# Editing a nanobody against a MaoC-like protein

The target is a MaoC-like domain-containing protein from Actinomycetes. Its site is mostly loops, with some helix and strand.

Target sequence: MQVGARLPERHITAVNAEHIKQVALVLRDSNPIHFDLEAVAKAGLGDREVNQGGSTMAYVLDLLTEWAGSRAALRTVSCSFRSNVFAGDDVVVGGEVTAITEDAAGALVECTVWAKTNGRRAIQGSATVAVPRRSAG

Starting nanobody (VHH): QVQLQESGGGLVQAGGSLRLSCAASERLDDDYLLGWYRQAPGKEREFVATIFGDGNARYADSVKGRFTISRDNAKNTVYLQMNSLKPEDTAVYYCAAANLLTSGAMQYWGQGTQVTVSS

Computed backbone of the complex, before any changes:
């Protein structure tokens, strides 16, 4: 692993409107933009259901945890939410290693991360991941 | 808590122009969707324009081509440039903001500024 290495991309094909509704029910989020197209239009958000910001962030977290091998390896994640993700969108989640710092416990890897849809980065951010030193055992 | 304050409303003749401003009490970074809504007497509040942190803007069909939303993050301000005003544009105009992580809908609202367009 070297600076400039790309993280394996994660793809969400056609964000599922039913899944957006299910998330709203689980979170007890009564905001109708997640399931009511008239409400979406009246709010000025377009003509498709709006994905929860937390769900879009979870796409990024899923990439990081899969790449790092565990959630415990994530030290920091900081992201900017630049636009919404909508039902039907194709989302590409990726990242790139920007720094590697060795210490006694192993390596700290810094990376940029993103979630792209419709040619735009809906999420843009950074993360640090701890890669533990291999134990002699 | 974000507090929003509109200014720039007033009386203008049809065909004229106004520029509305909205100042925020706290820094509005890219995580905020910003927008303008309006409410005429006896009607529901309606969408006018929104702008995302990446600069992508949307407009109601009734104002498209005449109104322009913009943001100045250095001044914590969002603007609405209104050209070719019509009597139908008469309303109280509200500035609004939403944090895209925690909500996809407008969370913070200003007190409103009156725009009156005379024939």
């Amino acid at each position: 692993m070297q600076v400039g290495a790309r993280l394996p991309e994660r793809h969400i094909t056609a964000v599922n409107a039913e899944h957006i509704k299910q998330v709203a029910l689980v979170l007890r989020d009564s905001n109708p933009i997640h399931f009511d197209l008239e409400a979406v239009a009246k709010a000025g958000l377009g003509d498709r259901e709006v994905n929860q910001g937390g769900s879009t962030m979870a796409y990024v977290l899923d990439l990081l945890t899969e790449w790092a091998g565990s959630r415990a390896a994530l030290r920091t994640v900081s992201c900017s939410f630049r636009s919404n993700v909508f039902a039907g969108d194709d989302v590409v989640v990726g990242g790139e290693v920007t720094a590697i710092t060795e210490d006694a416990a192993g390596a700290l890897v810094e990376c940029t991360v993103w979630a792209k849809t419709n040619g735009r980065r809906a999420i843009q951010g950074s993360a640090t991941v701890a890669v533990p030193r291999r134990s002699a055992g | 808590q974000v507090q929003l304050q509109e200014s720039g409303g007033g009386l203008v003749q049809a065909g004229g122009s106004l520029r509305l401003s909205c100042a925020a009490s706290e820094r509005l970074d890219d995580d905020y969707l910003l927008g303008w809504y309006r409410q005429a007497p006896g009607k529901e509040r309606e969408f006018v324009a929104t702008i995302f942190g990446d600069g992508n803007a949307r407009y109601a069909d009734s104002v498209k081509g005449r109104f322009t939303i913009s943001r100045d993050n250095a001044k914590n301000t969002v603007y609405l440039q209104m050209n070719s005003l019509k009597p139908e544009d008469t309303a109280v105009y509200y500035c609004a903001a939403a944090n895209l992580l925690t909500s996809g809908a407008m969370q913070y609202w200003g007190q409103g500024t009156q725009v009156t367009v005379s024939s």

Numbering is sequential along each chain, with no antibody scheme applied. Every structure is modelled, and every binding outcome is a prediction, not a measurement.

At the start, the binder's framework meets target residues Lys42 to Gly44, while its CDR loops mainly cover target Ser80 to Asn84 and Arg120. Each design is made from the best one so far, called the parent.

## Design 1: D54R and L101F

Binder Asp54, in CDR2, forms a salt bridge with target Arg120 and a backbone hydrogen bond with Arg82. Binder Leu101, in CDR3, rests against target Gly53 and Phe81. The predicted effect of the pair is to reduce binding sharply.

No reliable binding position emerges, and the parent stays. Putting arginine beside two target arginines plausibly causes repulsion, though L101F may contribute.

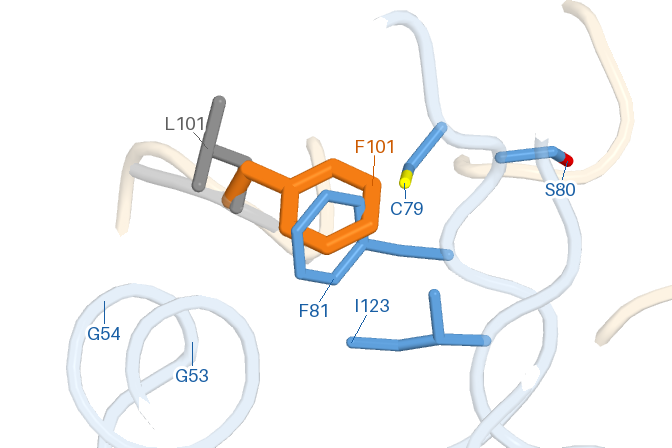
L101F overlaid on the parent's pose near target Gly53 and Phe81, with the old side chain gray, the new one orange and target residues blue. These views use one predicted model apiece and draw its polar contacts as dashes; the discussion ignores those that don't recur across predictions.

## Design 2: F52L and A105S

Binder Phe52 lies against target Ser83 and Asn84, while binder Ala105 grazes target Asn31 and Ile33. With these edits, modelled binding appears greatly diminished.

The binder's placement becomes uncertain. Losing the ring is the likelier cause, since Ala105 has so little contact to lose.

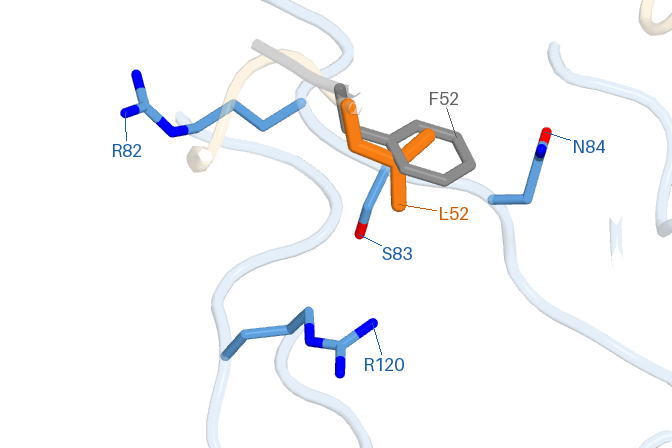
F52L beside target Arg82, Ser83 and Asn84.

## Design 3: F52Y and L100W

This adds a hydroxyl to the binder ring facing target Ser83 and Asn84, and enlarges binder Leu100, which touches target Phe81 and Ser83. If both edits are applied, binding is expected to drop steeply.

There is no dependable complex to inspect. Tryptophan may be too bulky for leucine's space, but the edits are not separated here.

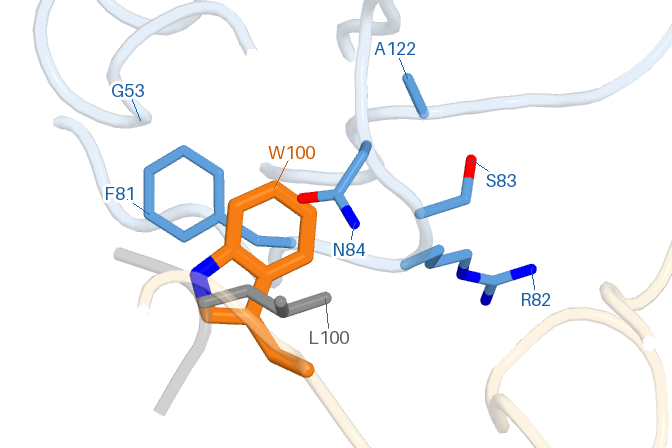
L100W near target Phe81, Arg82 and Ser83.

## Design 4: D31A and R58H

Binder Asp31, in CDR1, touches target Ser80 and hydrogen-bonds to the Phe81 backbone. Binder Arg58 leans on target Leu45. Together, the edits give a predicted affinity that is severely compromised.

The new contacts are unresolved. Alanine cannot hydrogen-bond through its side chain and histidine lacks arginine's reach, so either could be responsible.

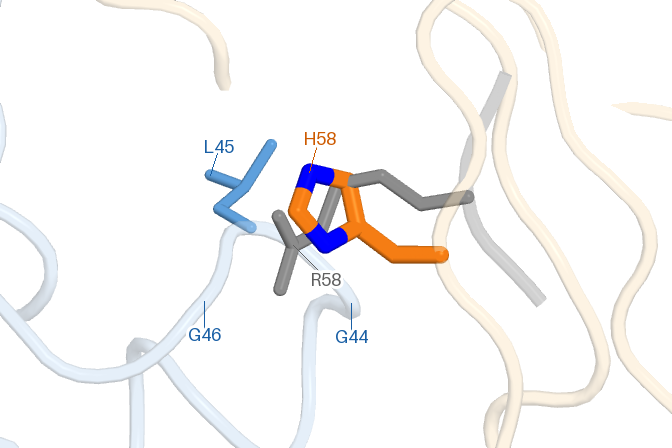
R58H beside target Gly44, Leu45 and Gly46.

## Design 5: F52L and D54L

Leucines replace the binder's ring against target Ser83 and Asn84 and its acid paired with target Arg120. This version is predicted to bind far more loosely.

It finds no settled orientation. Leucine offers neither a flat face nor a negative charge, and both losses may matter.

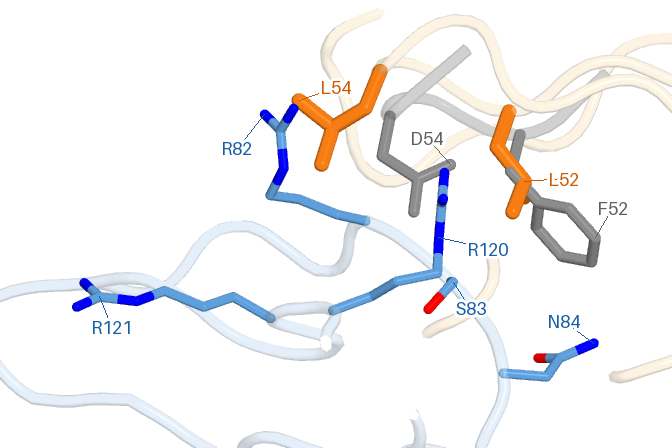
F52L and D54L overlaid on the parent's pose near target Ser83, Asn84 and Arg120.

## Design 6: G53Y and A105N

Binder Gly53 shares a backbone hydrogen bond with target Arg82, and binder Ala105 sits at the fringe by target Asn31 and Ile33. These edits cut predicted binding heavily.

The complex is too uncertain to show why. A large ring replacing glycine might crowd or reshape CDR2, but A105N cannot be excluded.

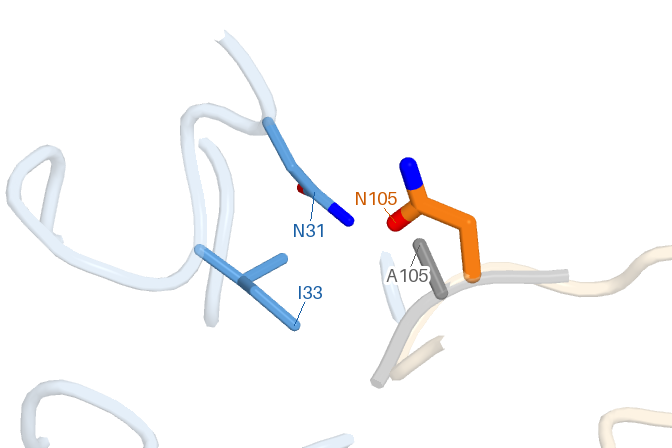
A105N near target Asn31 and Ile33.

## Design 7: D54Y

Binder Asp54, the partner of target Arg82 and Arg120, now changes alone. With tyrosine there, computed binding appears much weaker.

No convincing pose remains. This isolates position 54 as sensitive, probably because a small acid suits the target's positive patch in a way that arginine, leucine and tyrosine do not.

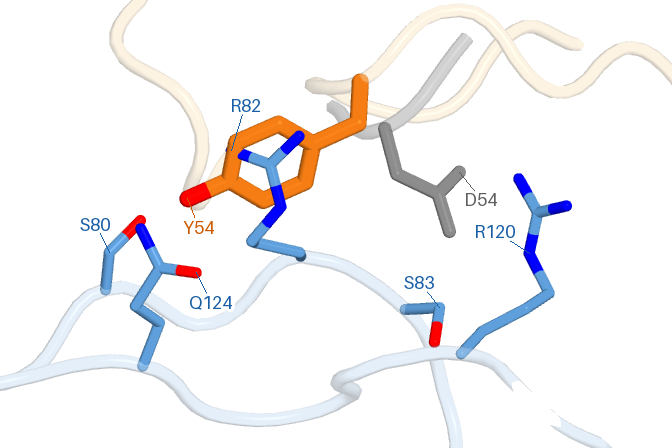
D54Y overlaid on the parent's pose near target Arg82 and Arg120.

## Design 8: D31Y

Binder Asp31 sits against target Ser80 and Phe81. If it becomes tyrosine, predicted binding goes down a long way.

Again the binder cannot be placed reliably. One reading is that a bulky ring does not fit this close to the target's strand.

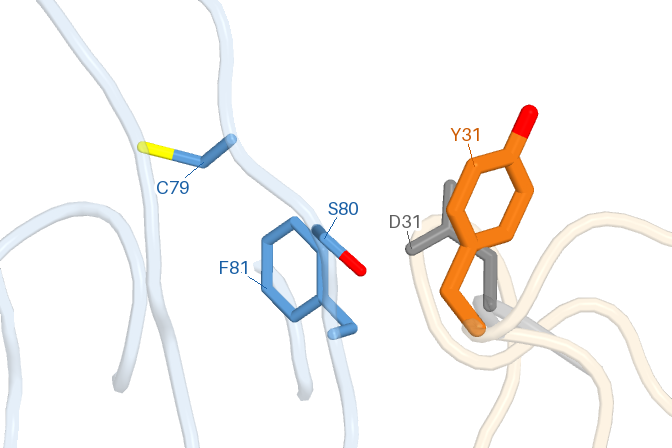
D31Y overlaid on the parent's pose near target Cys79, Ser80 and Phe81.

## Design 9: S103Q

Binder Ser103, in CDR3, only brushes target Asn31. Introducing glutamine leaves predicted affinity about the same.

Gln103 makes the same glancing contact, so its extra length apparently finds no partner in this parent. Binder Leu100 picks up target Arg82 without clear benefit, and the starting design remains the parent.

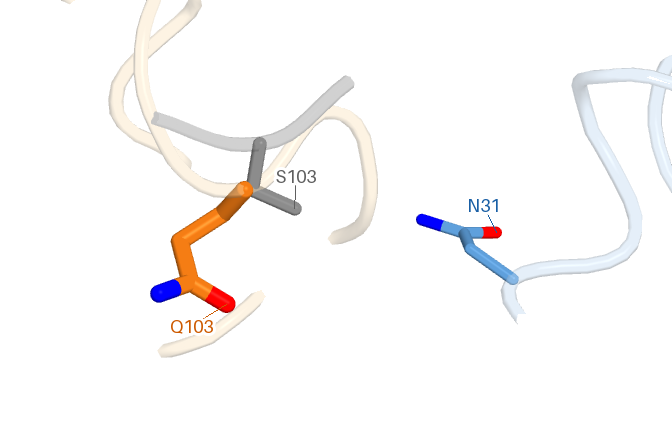
S103Q near target Asn31.

## Design 10: G53Q and N56D

Binder Gly53 hydrogen-bonds to the backbone of target Arg82, and binder Asn56 touches target Arg120. This design is predicted to bind more loosely than the parent.

Gln53 keeps the backbone bond and adds packing, while Asp56 forms a salt bridge with target Arg120. However, binder Asp54 loses target Arg82. Binder Arg58 trades its packing against target Leu45 for a backbone hydrogen bond and approaches the like-charged Arg120. Those costs may outweigh the new bridge.

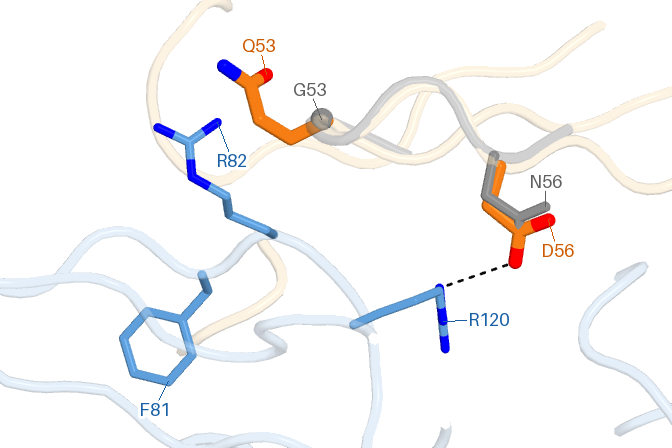
G53Q and N56D near target Phe81, Arg82 and Arg120.

## Design 11: F52Y and N56F

Binder Phe52 covers target Ser83 and Asn84, and binder Asn56 lies beside target Arg120. The predicted effect is to improve binding greatly, making this the new parent.

Tyr52 keeps the ring contacts and adds a hydrogen bond to target Asn84. Phe56 lies against Arg120, where an aromatic face could favor the positive charge. Binder Arg58 gains target Gly46 and binder Leu100 gains target Arg82, although CDR2's backbone bonds to Arg82 disappear.

Neither edit can take sole credit. Since tyrosine is accommodated here, L100W looks the likelier problem in design 3.

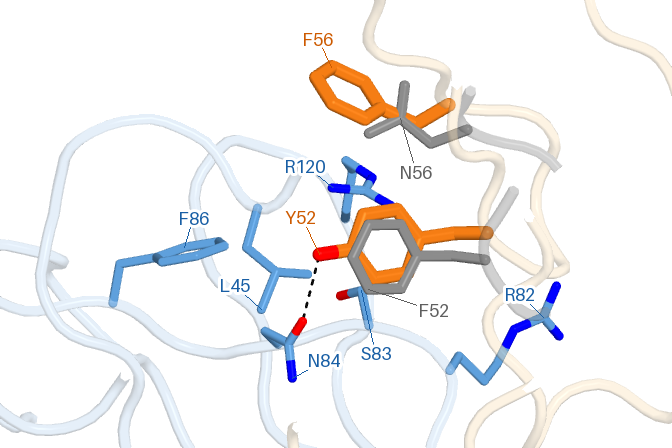
F52Y and N56F near target Ser83, Asn84 and Arg120.

## Design 12: G55W and R58F

Binder Gly55 has no consistent target contact, while binder Arg58 runs along target Leu45 and Gly46. With both made aromatic, modelled binding appears drastically diminished.

The interface is no longer well defined. Tryptophan could distort the CDR2 turn, or phenylalanine could be a poor substitute for a long, flexible arginine.

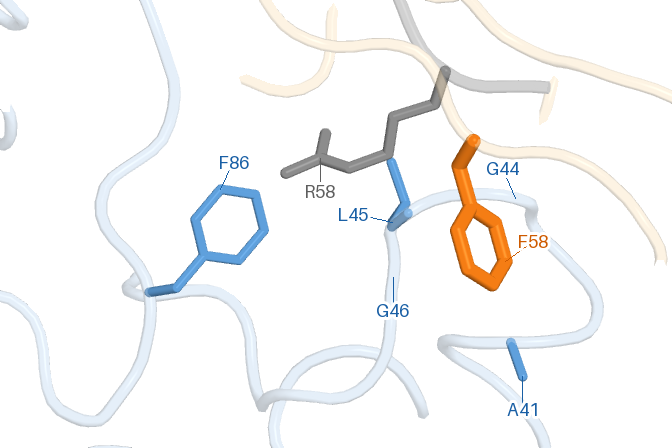
R58F near target Leu45, Gly46 and Phe86.

## Design 13: L101S

Binder Leu101 makes nonpolar contact with target Gly53 and Phe81. If serine replaces it, predicted binding goes up, and the edit is carried forward.

Ser101 still touches target Phe81 and now hydrogen-bonds to its backbone. Satisfying that polar group seems worth more than leucine's bulk, even though binder Leu100 loses target Arg82.

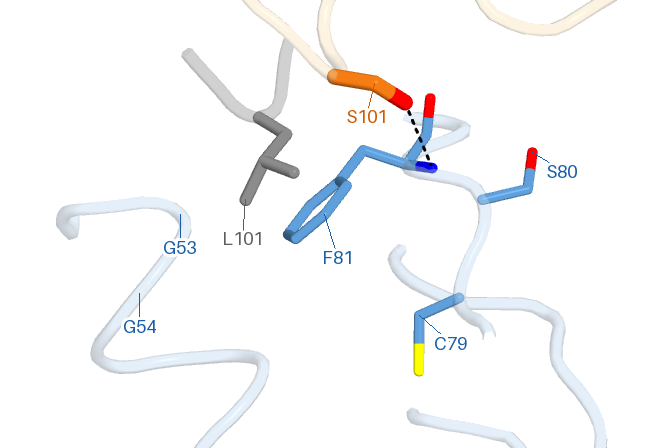
L101S near target Gly53, Ser80 and Phe81.

## Design 14: Y52W and A105V

Binder Tyr52 lies against target Ser83 and Asn84, hydrogen-bonding to the latter, while binder Ala105 skims target Asn31. These edits give a lower predicted affinity.

Trp52 keeps the hydrogen bond and reaches target Leu45 and Arg82, but stops packing against Asn84. Val105 remains peripheral. The larger ring may fit less well despite touching more of the target.

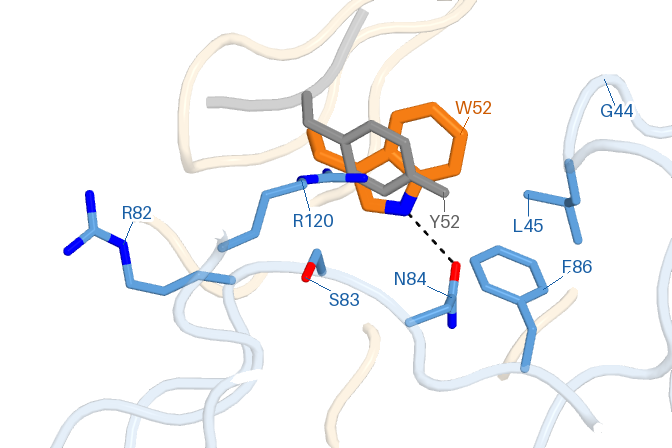
Y52W near target Leu45, Arg82, Ser83 and Asn84.

## Design 15: Y52W and S101L

This changes binder Tyr52, bonded to target Asn84, and reverts binder Ser101, bonded to the backbone of target Phe81. The result is expected to bind more loosely, so the parent stays.

Trp52 again keeps its bond to Asn84 but loses the packing there. Leu101 regains target Gly53 and gives up the backbone bond. Undoing L101S could explain the drop by itself, so tryptophan's share is uncertain.

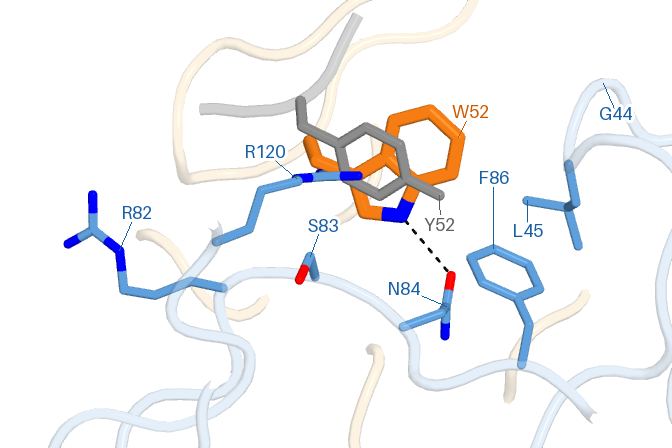
Y52W beside target Leu45, Ser83 and Asn84.

## Design 16: R58Q

Binder Arg58, which rests on target Leu45 and Gly46, changes alone. Glutamine reduces predicted binding by a large margin.

Gln58 loses both contacts and only grazes target Gly44. Arginine has no salt bridge here, so its value probably lies in its reach along the loop. That also fits the histidine and phenylalanine designs.

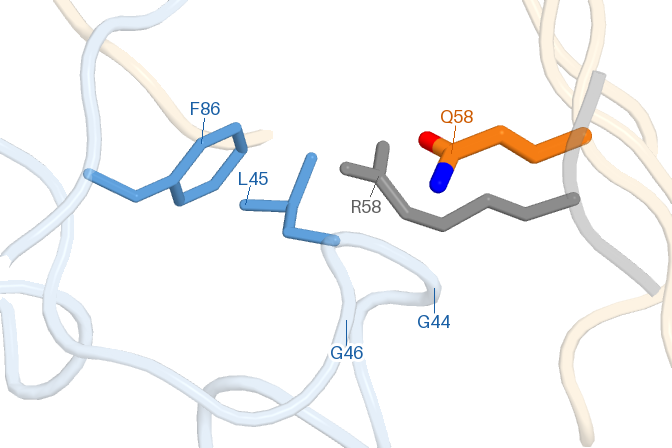
R58Q near target Gly44, Leu45 and Gly46.

## Design 17: D31G and S103Q

In this parent, binder Asp31 hydrogen-bonds to target Ser80 and forms a salt bridge with Arg82, while binder Ser103 has no stable contact. With both edits, modelled binding appears enhanced, and both are kept.

Gly31 only brushes target Phe81 and Arg82. Gln103 now lies against target Gly53 and Phe81 and hydrogen-bonds to Asn84 and the Ser83 backbone. Binder Leu100 regains target Arg82.

S103Q makes essentially no difference in design 9, so context seems to matter. D31G or the inherited edits may let glutamine reach these partners, but this design cannot tell us which.

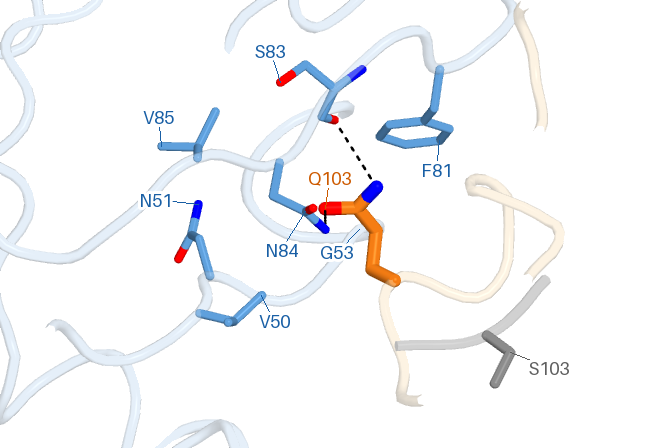
S103Q near target Gly53, Phe81, Ser83 and Asn84, with the old binder overlaid on the new pose.

## What this target wants from a binder

The best design overall is design 17, carrying D31G, F52Y, N56F, L101S and S103Q. It is predicted to bind far better than the start, with a confidently modelled interface.

Final sequence: QVQLQESGGGLVQAGGSLRLSCAASERLDDGYLLGWYRQAPGKEREFVATIYGDGFARYADSVKGRFTISRDNAKNTVYLQMNSLKPEDTAVYYCAAANLSTQGAMQYWGQGTQVTVSS

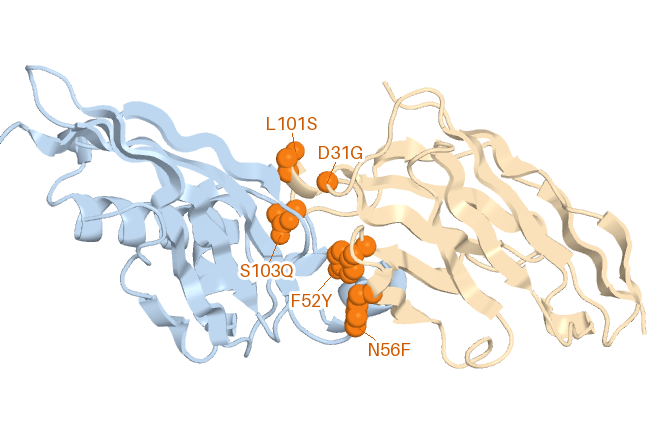
The final complex, with the target pale blue, the binder pale orange and side chains that differ from the start as orange spheres.

In CDR2, the predictions favor tyrosine at 52 against target Ser83 and Asn84, aspartate at 54 and phenylalanine at 56 around target Arg120, and a long arginine at 58 along target Leu45, Gly46 and Phe86.

In CDR3, they favor leucine at 100 against target Phe81 to Ser83, a small serine at 101, and a glutamine at 103 that can reach hydrogen-bond partners. Ser101 is not among the final design's main contacts, so its role there may be to leave room.

Binder Asp30, Tyr37, Glu44, Phe47 and Thr50 complete the interface at target Arg82 and Lys42 to Gly44, though no edit tests them.

The predictions argue most directly against losing the acid at binder position 54, shortening Arg58 or putting a large ring at 31. Leucine or tryptophan at 52 and bulky aromatics at 53, 55, 100 and 101 also look unfavorable, but that evidence comes only from paired edits.